Designing a minibinder for spore cortex-lytic enzyme

The target is spore cortex-lytic enzyme.

Target sequence: MNMRRRFAPPAVRLALACTLVLAGCGGPSSSFRAPSADIDCMARAMYFESIRSSRDGMIAVGSVVMNRVDSAAFPNSVCGVVSQKNQFAPGVMTKRMDSRSAPLARAAAQAVLAGERHPDIAQAMFFHAATYRAGFNNIHYVLTTGGNAFYERRRPQNVTNPRPLPPREGITRG

Starting binder sequence: MTQEEEKKFFDEFKEKYGDEVKELFKKGEEEKVFELLLEERKKYPDISREFLKHSFYNYKFEFQ

Predicted starting complex, target first:
């Protein structure tokens, strides 16, 4: 007689599973259909910050942009991050992208906006020219590619890579 | 420019402007902090923009 008070039948739980499947169909357009403005802003950061023959360098720059977008300390949009005054190369928003590398930068931007990250980028939100020698004790380097050294800021006691790593290329597929 | 000269700039800037910088970050006026760094850099023309960017973020995260 107490069988009717048992928990909902498996069919009710199956309805929840169906809901999860349907939610995937209405997924965010930002994952797969990036606005042309996002592609342009991302491509500009890549084009003006990386050695233009380096896909790894472009993907790493884009990975930093997205790590910033995901952080409360930075603007929450691609164009907001890239257009922050004094943060990216002078003229990043205004200079012409007039070399053959512009299509490469656009393709890399589309890949990052679709979810690609440099596999070594970790949580890096910063980079500097690989030729610069920083004197700070709170820099943890994760990747050197495309003419840049990419890093996390860490408390000094948590820094295990205090010097730029050897350059690496060809890790990402282009 | 040596790393020692860059550290001196960083420490002197913090000592001289730290209270103003803290207030600017509280007000959400962080672009003015970077402009102040660029203005003070004029006295030290060999200081790189890379150094100024790292310094800016060190101040930003110290004062938040």
């Amino acid at each position: 007689m107490n069988m009717r008070r048992r928990f909902a039948p498996p069919a009710v739980r199956l309805a929840l599973a169906c809901t999860l499947v349907l939610a995937g169909c209405g997924g965010p357009s930002s994952s797969f259909r990036a606005p042309s403005a996002d592609i342009d802003c991302m491509a500009r950061a890549m084009y003006f910050e990386s050695i233009r023959s380096s896909r790894d360098g472009m993907i790493a720059v884009g990975s930093v942009v997205m790590n910033r977008v995901d952080s409360a300390a930075f603007p929450n949009s691609v164009c907001g991050v890239v257009s922050q005054k004094n943060q990216f190369a002078p003229g990043v928003m205004t200079k012409r992208m007039d070399s053959r590398s512009a299509p490469l930068a656009r393709a890399a931007a589309q890949a990052v906006l679709a979810g690609e990250r440099h596999p070594d980028i970790a949580q890096a939100m910063f980079f500097h020219a690989a030729t610069y020698r920083a004197g700070f004790n709170n820099i943890h380097y994760v990747l050197t590619t495309g003419g840049n050294a990419f890093y996390e800021r860490r408390r000094p006691q948590n820094v295990t890579n205090p010097r730029p790593l050897p350059p690496r290329e060809g890790i990402t597929r282009g | 420019m040596t790393q020692e000269e860059e550290k001196k700039f960083f420490d002197e800037f913090k000592e001289k402007y730290g209270d103003e910088v803290k207030e600017l970050f509280k007000k959400g006026e962080e672009e003015k902090v970077f402009e102040l760094l660029l203005e003070e850099r004029k006295k030290y023309p060999d200081i790189s923009r890379e150094f100024l960017k790292h310094s800016f973020y060190n101040y930003k995260f110290e004062f938040q």

All the structures and effects described here are computed, with each predicted complex judged at its interface, and none is measured.

1. The first round makes the swaps E50Q/H54D in the binder's third helix. E50 rests against target H128 and Y132, while H54 nestles among target F136, I139, Y151 and R153 and hydrogen-bonds to N138 and Y151. Predicted affinity holds about level, so the starting design remains the running best. Q50 keeps the glutamate's contacts, suggesting that its charge is dispensable. D54 retains only F136 and the bond to Y151, but binder Y57 and N58 gain contacts that may compensate.

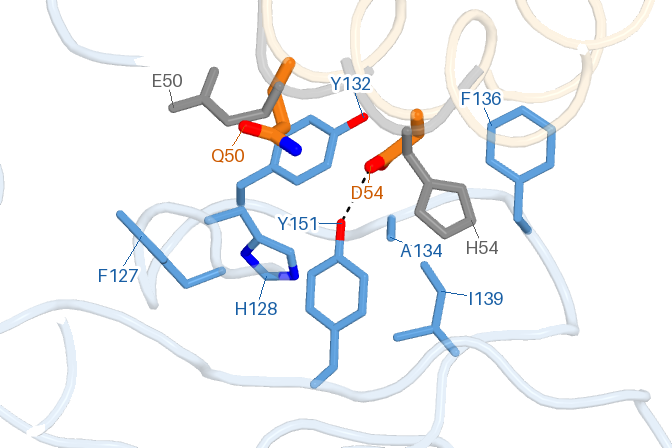
E50Q/H54D near target H128, Y132, F136 and Y151, with old side chains in gray, new ones in orange and target residues in blue. The close-ups each come from a single predicted structure, whose polar contacts are dashed; some don't hold up in repeat predictions, and the text doesn't count them.

2. Next comes S48P/N58D. Binder S48, in the loop before helix 3, only grazes target Y132, and N58 hydrogen-bonds to target N138 and R153. Predicted affinity rises, and this becomes the running best. P48 now lies against Y132, and D58 keeps the N138 bond while forming a salt bridge with R153, although binder F10 loses touch with target F136. A stiffer loop and a charge pair are both plausible gains, and this round cannot separate them.

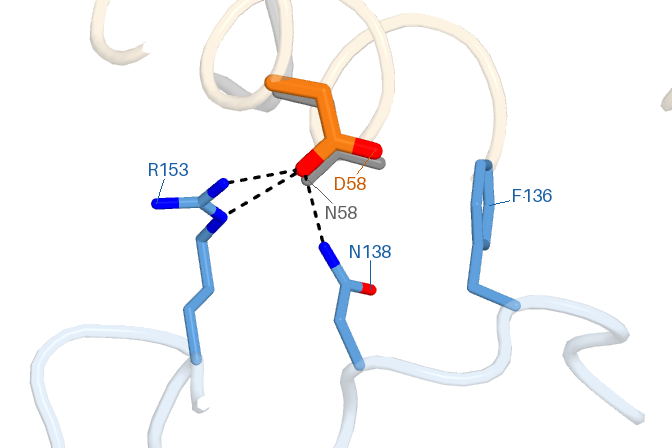
N58D beside target F136, N138 and R153.

3. F34W enlarges a ring on binder helix 2 that leans on target N86. There is little change in predicted affinity, and the swap is not kept. W34 meets the same asparagine, so the larger ring seems to fit without finding a new partner. Elsewhere, binder K60 stops pressing against target A73.

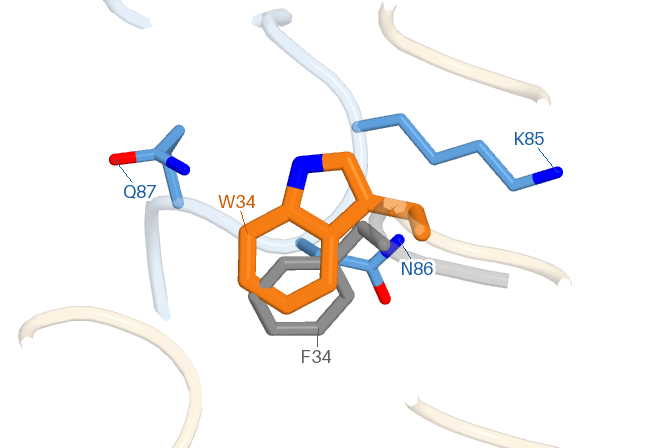
F34W with target K85, N86 and Q87.

4. In E31K/K60L, binder E31 on helix 2 lies alongside target K85, while K60 on helix 3 touches target A73 and hydrogen-bonds to its backbone. Predicted affinity falls sharply, and the complex cannot be modelled reliably. The round 2 design stays. A lysine at 31 could repel K85, and leucine has no side-chain group to donate a hydrogen bond, so either swap could be responsible.

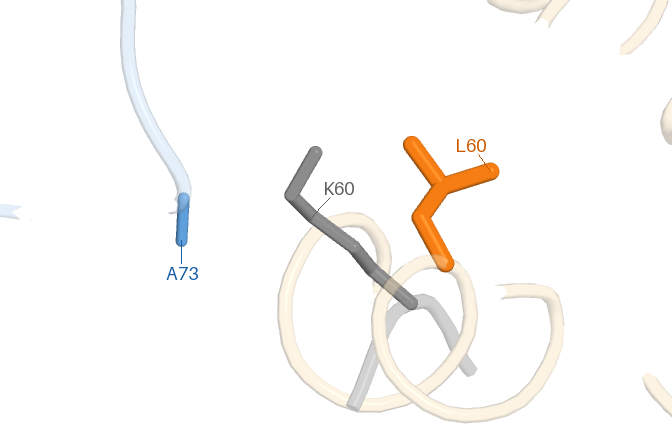
K60L next to target A73.

5. This round tries F34Y/D58I, changing the binder ring against target N86 and the aspartate that engages target N138 and R153. The pair brings a large fall in predicted affinity and is discarded. No dependable structure shows the new contacts. Since position 34 has accepted tryptophan, suspicion leans toward isoleucine, which offers only hydrocarbon to an amide and a charged group.

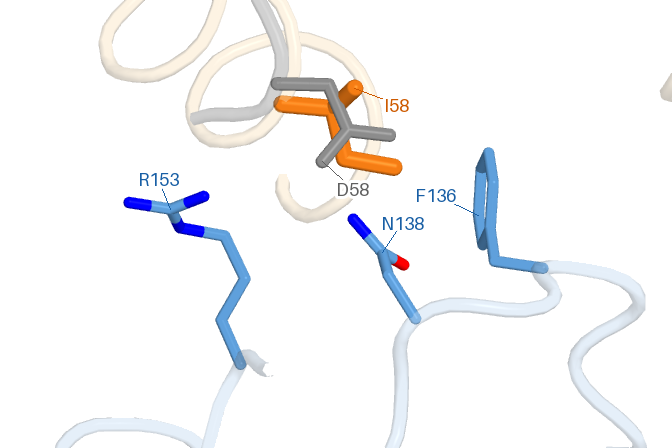
D58I among target F136, N138 and R153.

6. Q3H/H54P alters binder Q3, which touches target G135 from helix 1, and H54, lodged among target F136, N138, I139, Y151 and R153. Predicted affinity falls steeply, the binder's placement becomes uncertain, and neither swap is kept. Proline inside a helix lacks the backbone NH needed to continue its hydrogen bonding, so it may distort helix 3 as well as remove the histidine's contacts. The share due to Q3H is unknown.

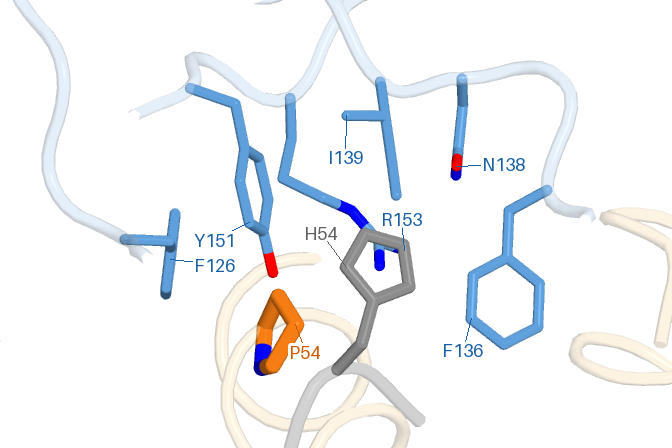
H54P with target F136, N138, I139, Y151 and R153.

7. R49E/E50K reverses neighboring charges at the start of binder helix 3. R49 hydrogen-bonds to target N86, including its backbone, and E50 rests on target H128 and Y132. Predicted affinity falls a long way, with no trustworthy arrangement of the chains, and the running best stands. Glutamate cannot replace arginine as a hydrogen-bond donor. Position 50 has tolerated neutral glutamine, but a positive charge may suit it less.

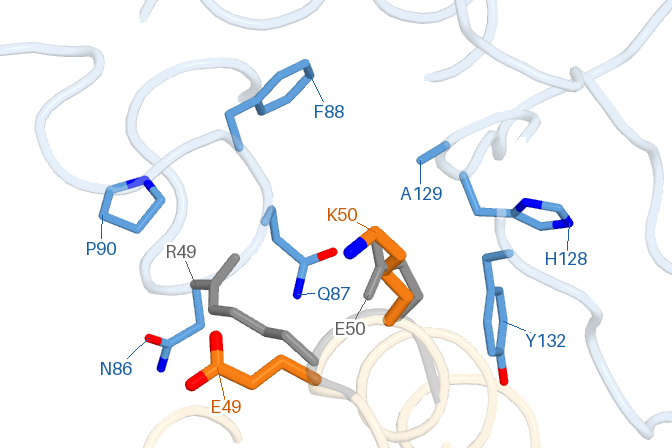
R49E/E50K near target N86, Q87, H128 and Y132.

8. E31W/K60W puts tryptophan at the binder positions that meet target K85 and A73. The result is a heavy fall in predicted affinity, so the pair is dropped. The model settles on no clear complex, leaving the cause open. Both sites hold flexible, charged side chains, and rigid, bulky rings may fit poorly in their place.

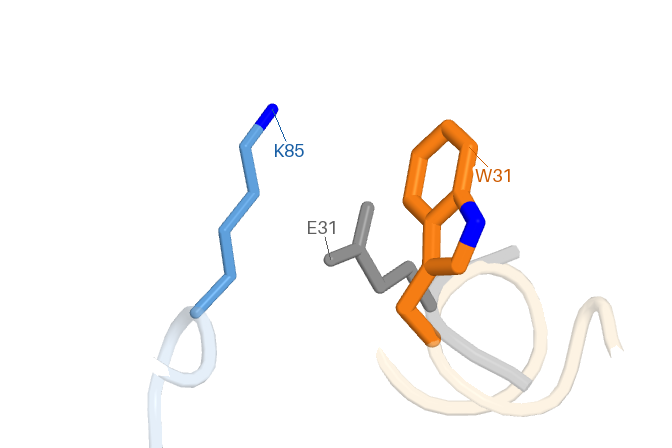
E31W near target K85, with the variant overlaid on the earlier design's pose.

9. In F51W/H54M, both binder residues touch target F136, and H54 also supplies hydrogen bonds to target N138 and Y151. Predicted affinity falls greatly, no reliable docking emerges, and the round 2 design continues. Methionine is a poor hydrogen-bond partner, unlike the histidine and aspartate accepted at 54, which may mean this site needs polarity. Tryptophan at 51 could also crowd the interface.

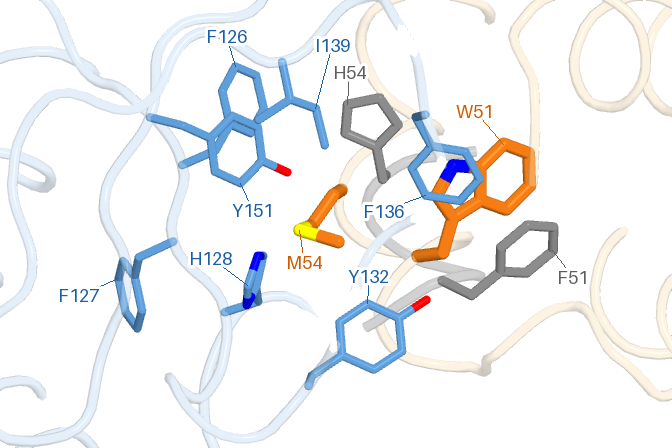
F51W/H54M near target Y132, F136, I139 and Y151.

10. F51G/Y57N replaces a pair of rings on binder helix 3. F51 contacts target F136, while Y57 lies against target F74, Q87 and F126 and hydrogen-bonds to R68 and Q87. Predicted affinity rises, giving a new running best. G51 makes only faint contact with Y132 and F136, and N57 keeps the Q87 bond and the F126 contact. Binder H54 loses target R153, but binder Q3, F10 and K60 gain contacts with target A134, F136 and F74, respectively. Removing bulk may let the binder settle differently, though neither swap can be credited alone.

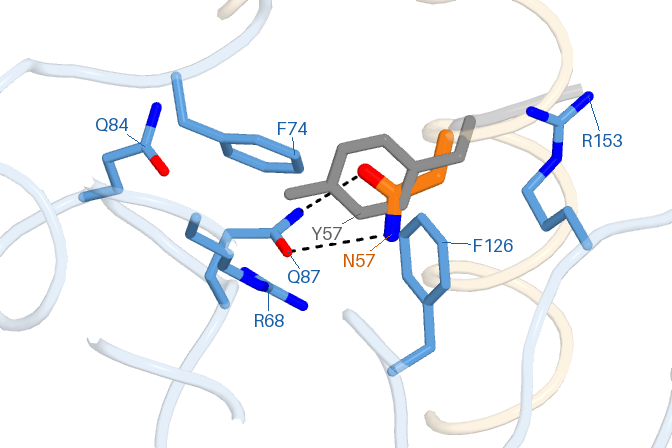
Y57N among target R68, F74, Q87 and F126.

11. R49K keeps the positive charge of a binder residue that hydrogen-bonds to target N86. Predicted affinity falls sharply, and arginine stays. With no credible model of the complex, the reason can only be inferred. Arginine's flat guanidinium group reaches farther and donates hydrogen bonds in more directions than lysine's amine, so charge alone appears insufficient here.

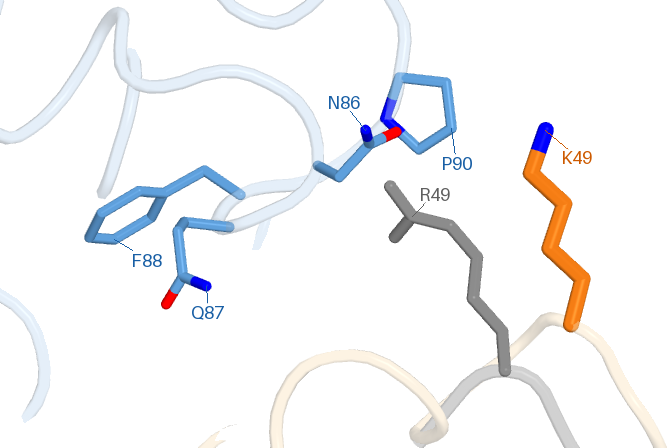
R49K near target N86, Q87 and F88, with the variant overlaid on the earlier design's pose.

12. S55I/D58A changes binder S55, which just brushes target F136, and D58, the partner of target N138 and R153. A steep fall in predicted affinity rules the pair out, and the binding arrangement is unresolved. Alanine, like isoleucine before it, cannot make the polar contacts of position 58. A branched side chain at 55 might also be too large.

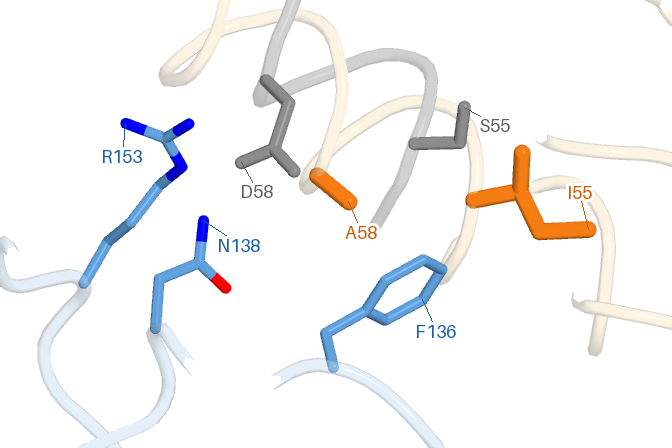
S55I/D58A beside target F136, N138 and R153.

13. The swaps are E6A/N57Y. Binder E6, on helix 1, touches and hydrogen-bonds to target Y132, while N57 bonds to target Q87 and touches F126. Predicted affinity falls by a wide margin, and the round 10 design stays. Y57 recovers its contact with target F74, but A6 only skims F136, and binder Q3 loses its hold on target A134 and G135. Helix 1 seems to lose its anchorage, whether through the missing glutamate or a shift caused by the returning tyrosine.

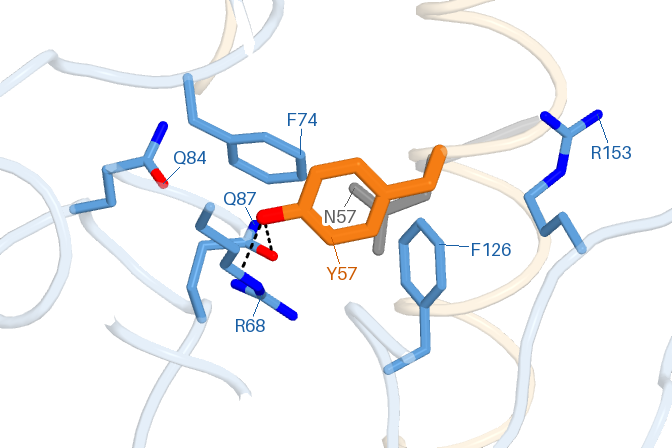
N57Y among target R68, F74, Q87 and F126.

14. In F56L/K60Y, binder F56 scarcely reaches target Q87, whereas K60 lies against target A73 and F74 and bonds to the A73 backbone. Predicted affinity falls heavily, and neither swap is carried forward. L56 remains peripheral, and Y60 keeps the backbone bond but loses the close packing. Binder Q3 also loses packing against target A134, and R49 its bond to target N86. A hydrogen bond alone may not be enough at 60, although F56L could also disturb the binder's own fold.

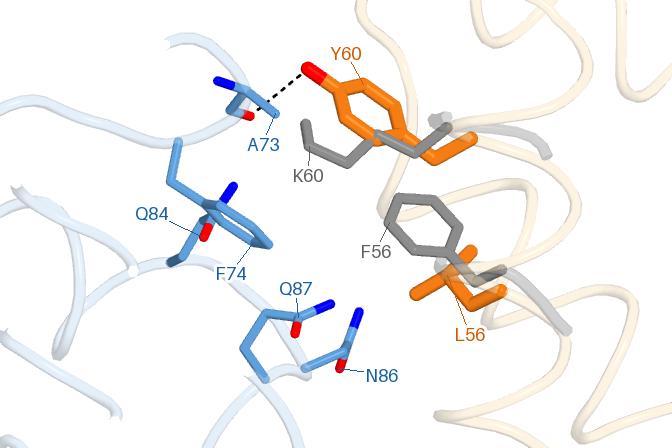
F56L/K60Y near target A73, F74, N86 and Q87.

15. E31A/D58N removes acidic groups from the binder: E31 now forms a salt bridge with target K85, as D58 does with target R153. Predicted affinity is about unchanged, so the running best remains. A31 hardly reaches K85, but N58 hydrogen-bonds to both N138 and R153. Binder H54 regains target R153, while K53 loses packing against target Q87. Neither salt bridge looks essential, and polar bonding at 58 probably matters more than charge.

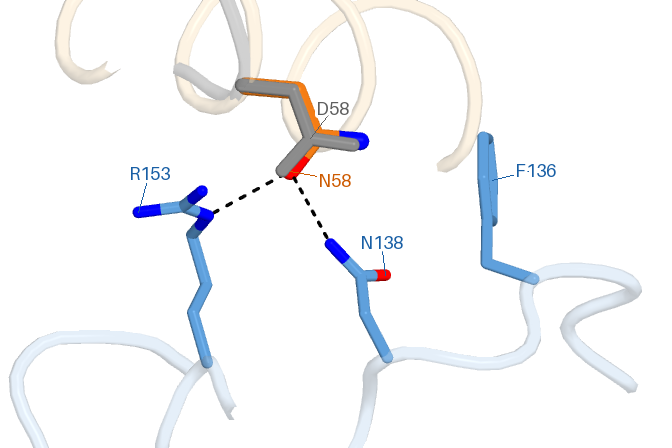
D58N beside target F136, N138 and R153.

16. Q3E turns an amide into an acid of similar shape. Binder Q3 touches target A134 and G135 and hydrogen-bonds to the A134 backbone. Predicted affinity falls, and glutamine is retained. E3 keeps only the G135 contact. The likely explanation is that glutamine can donate a hydrogen bond to a backbone carbonyl, which a charged glutamate cannot do.

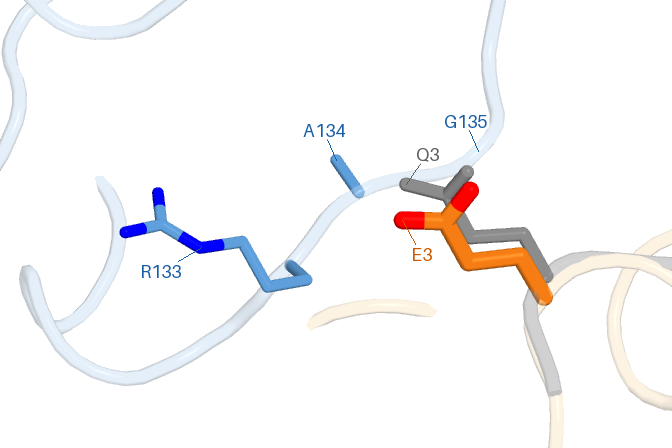
Q3E along target R133, A134 and G135.

17. K53D reverses the charge of a binder helix 3 residue that rests against target Q87 and bonds to its backbone. Predicted affinity rises, and the variant takes over as the running best. D53 itself only grazes target N86, and hydrogen bonds from binder R49 to N86 and from N57 to Q87 disappear. However, binder E35 gains a salt bridge with target K85, and H54 regains R153. The benefit may be indirect, arising from a small repositioning or a better overall charge match, and the contacts do not fully explain it.

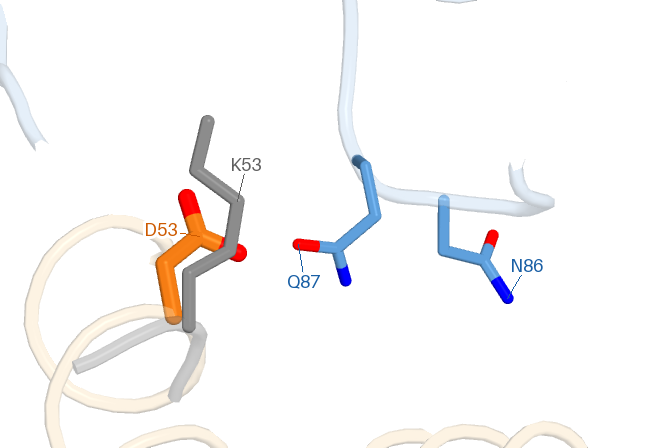
K53D next to target N86 and Q87.

18. F34W/E40M changes binder helix 2, where F34 leans on target N86 and E40 has no consistent target partner. Predicted affinity falls, so the round 17 design stays. W34 still meets N86, and M40 remains off the interface. Binder R49 recovers its N86 bond, but the E35 salt bridge and the H54 contact with target R153 vanish. F34W alone made little difference earlier, so the cost may come from E40M or from tryptophan suiting this newer design less well.

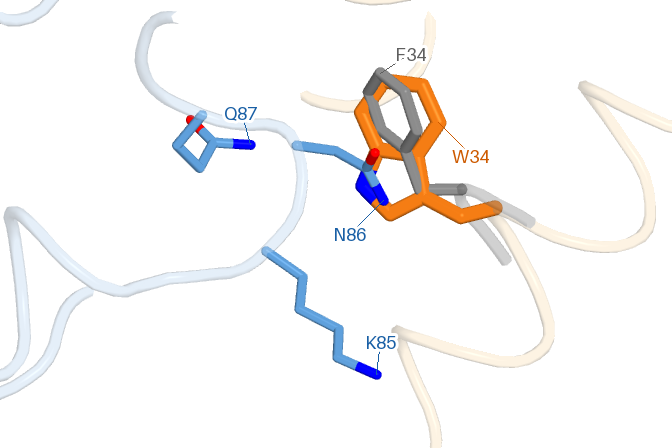
F34W with target K85, N86 and Q87.

19. F34H/E50R replaces the binder phenylalanine against target N86 and the glutamate against target H128 and Y132. Predicted affinity falls drastically, the complex has no well-defined model, and the pair is rejected. As in round 7, a positive residue at 50 accompanies a large loss, hinting at a charge mismatch. The smaller, more polar ring at 34 could contribute too.

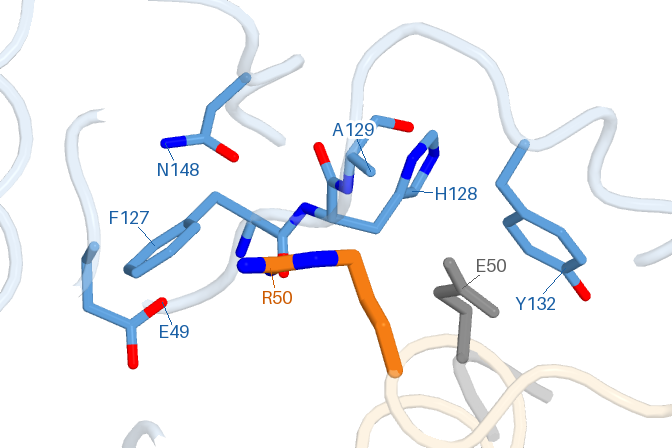
E50R near target H128, A129 and Y132, with the variant overlaid on the earlier design's pose.

The best design overall comes from round 17 and carries S48P/F51G/K53D/Y57N/N58D. Its predicted affinity is far higher than that of the starting design, and its interface is modelled with confidence.

Final binder sequence: MTQEEEKKFFDEFKEKYGDEVKELFKKGEEEKVFELLLEERKKYPDIPREGLDHSFNDYKFEFQ

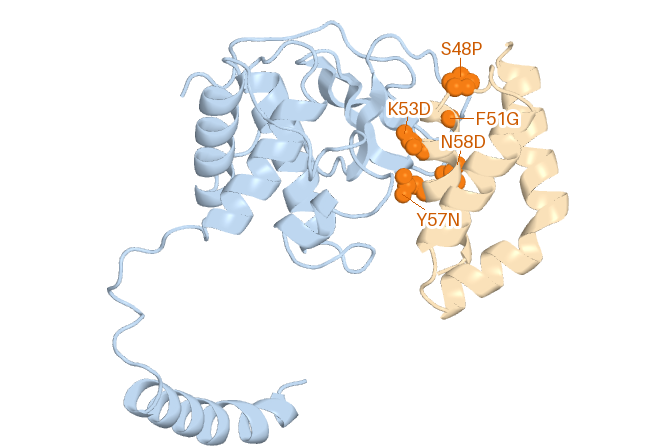
The whole final complex, with the target in pale blue, the binder in pale orange and side chains that differ from the start as orange spheres.

The predictions favor a binder whose third helix carries most of the interface, combining packing with well-placed polar groups. Binder H54 sits among target F136, I139, Y151 and R153 and bonds to N138 and Y151, while position 58 suits aspartate or asparagine facing N138 and R153. Position 49 favors arginine at target N86, and position 50 accepts glutamate or glutamine against H128 and Y132. Binder K60 and F61 cover target A73 and F74, with P48 against Y132 at the helix's other end. Smaller residues are favored at 51 and 57, at least together, as is aspartate over lysine at 53.

The other helices add support. Binder Q3 bonds to the backbone of target R133 and A134, E6 bonds to Y132, and F10 meets F136. On helix 2, binder F34 rests on target N86, while acidic E30, E31 and E35 face Q84 and K85.

The clearest swaps to avoid are R49K and Q3E, each of which lowers predicted affinity alone. Evidence from paired swaps, which is less certain, also argues against nonpolar residues at 54 or 58, positive charge at 50, leucine or aromatic rings at 60, and removing the acid at 6. Across these predictions, the target favors suitable hydrogen-bond partners and a comfortable fit over added hydrophobic bulk.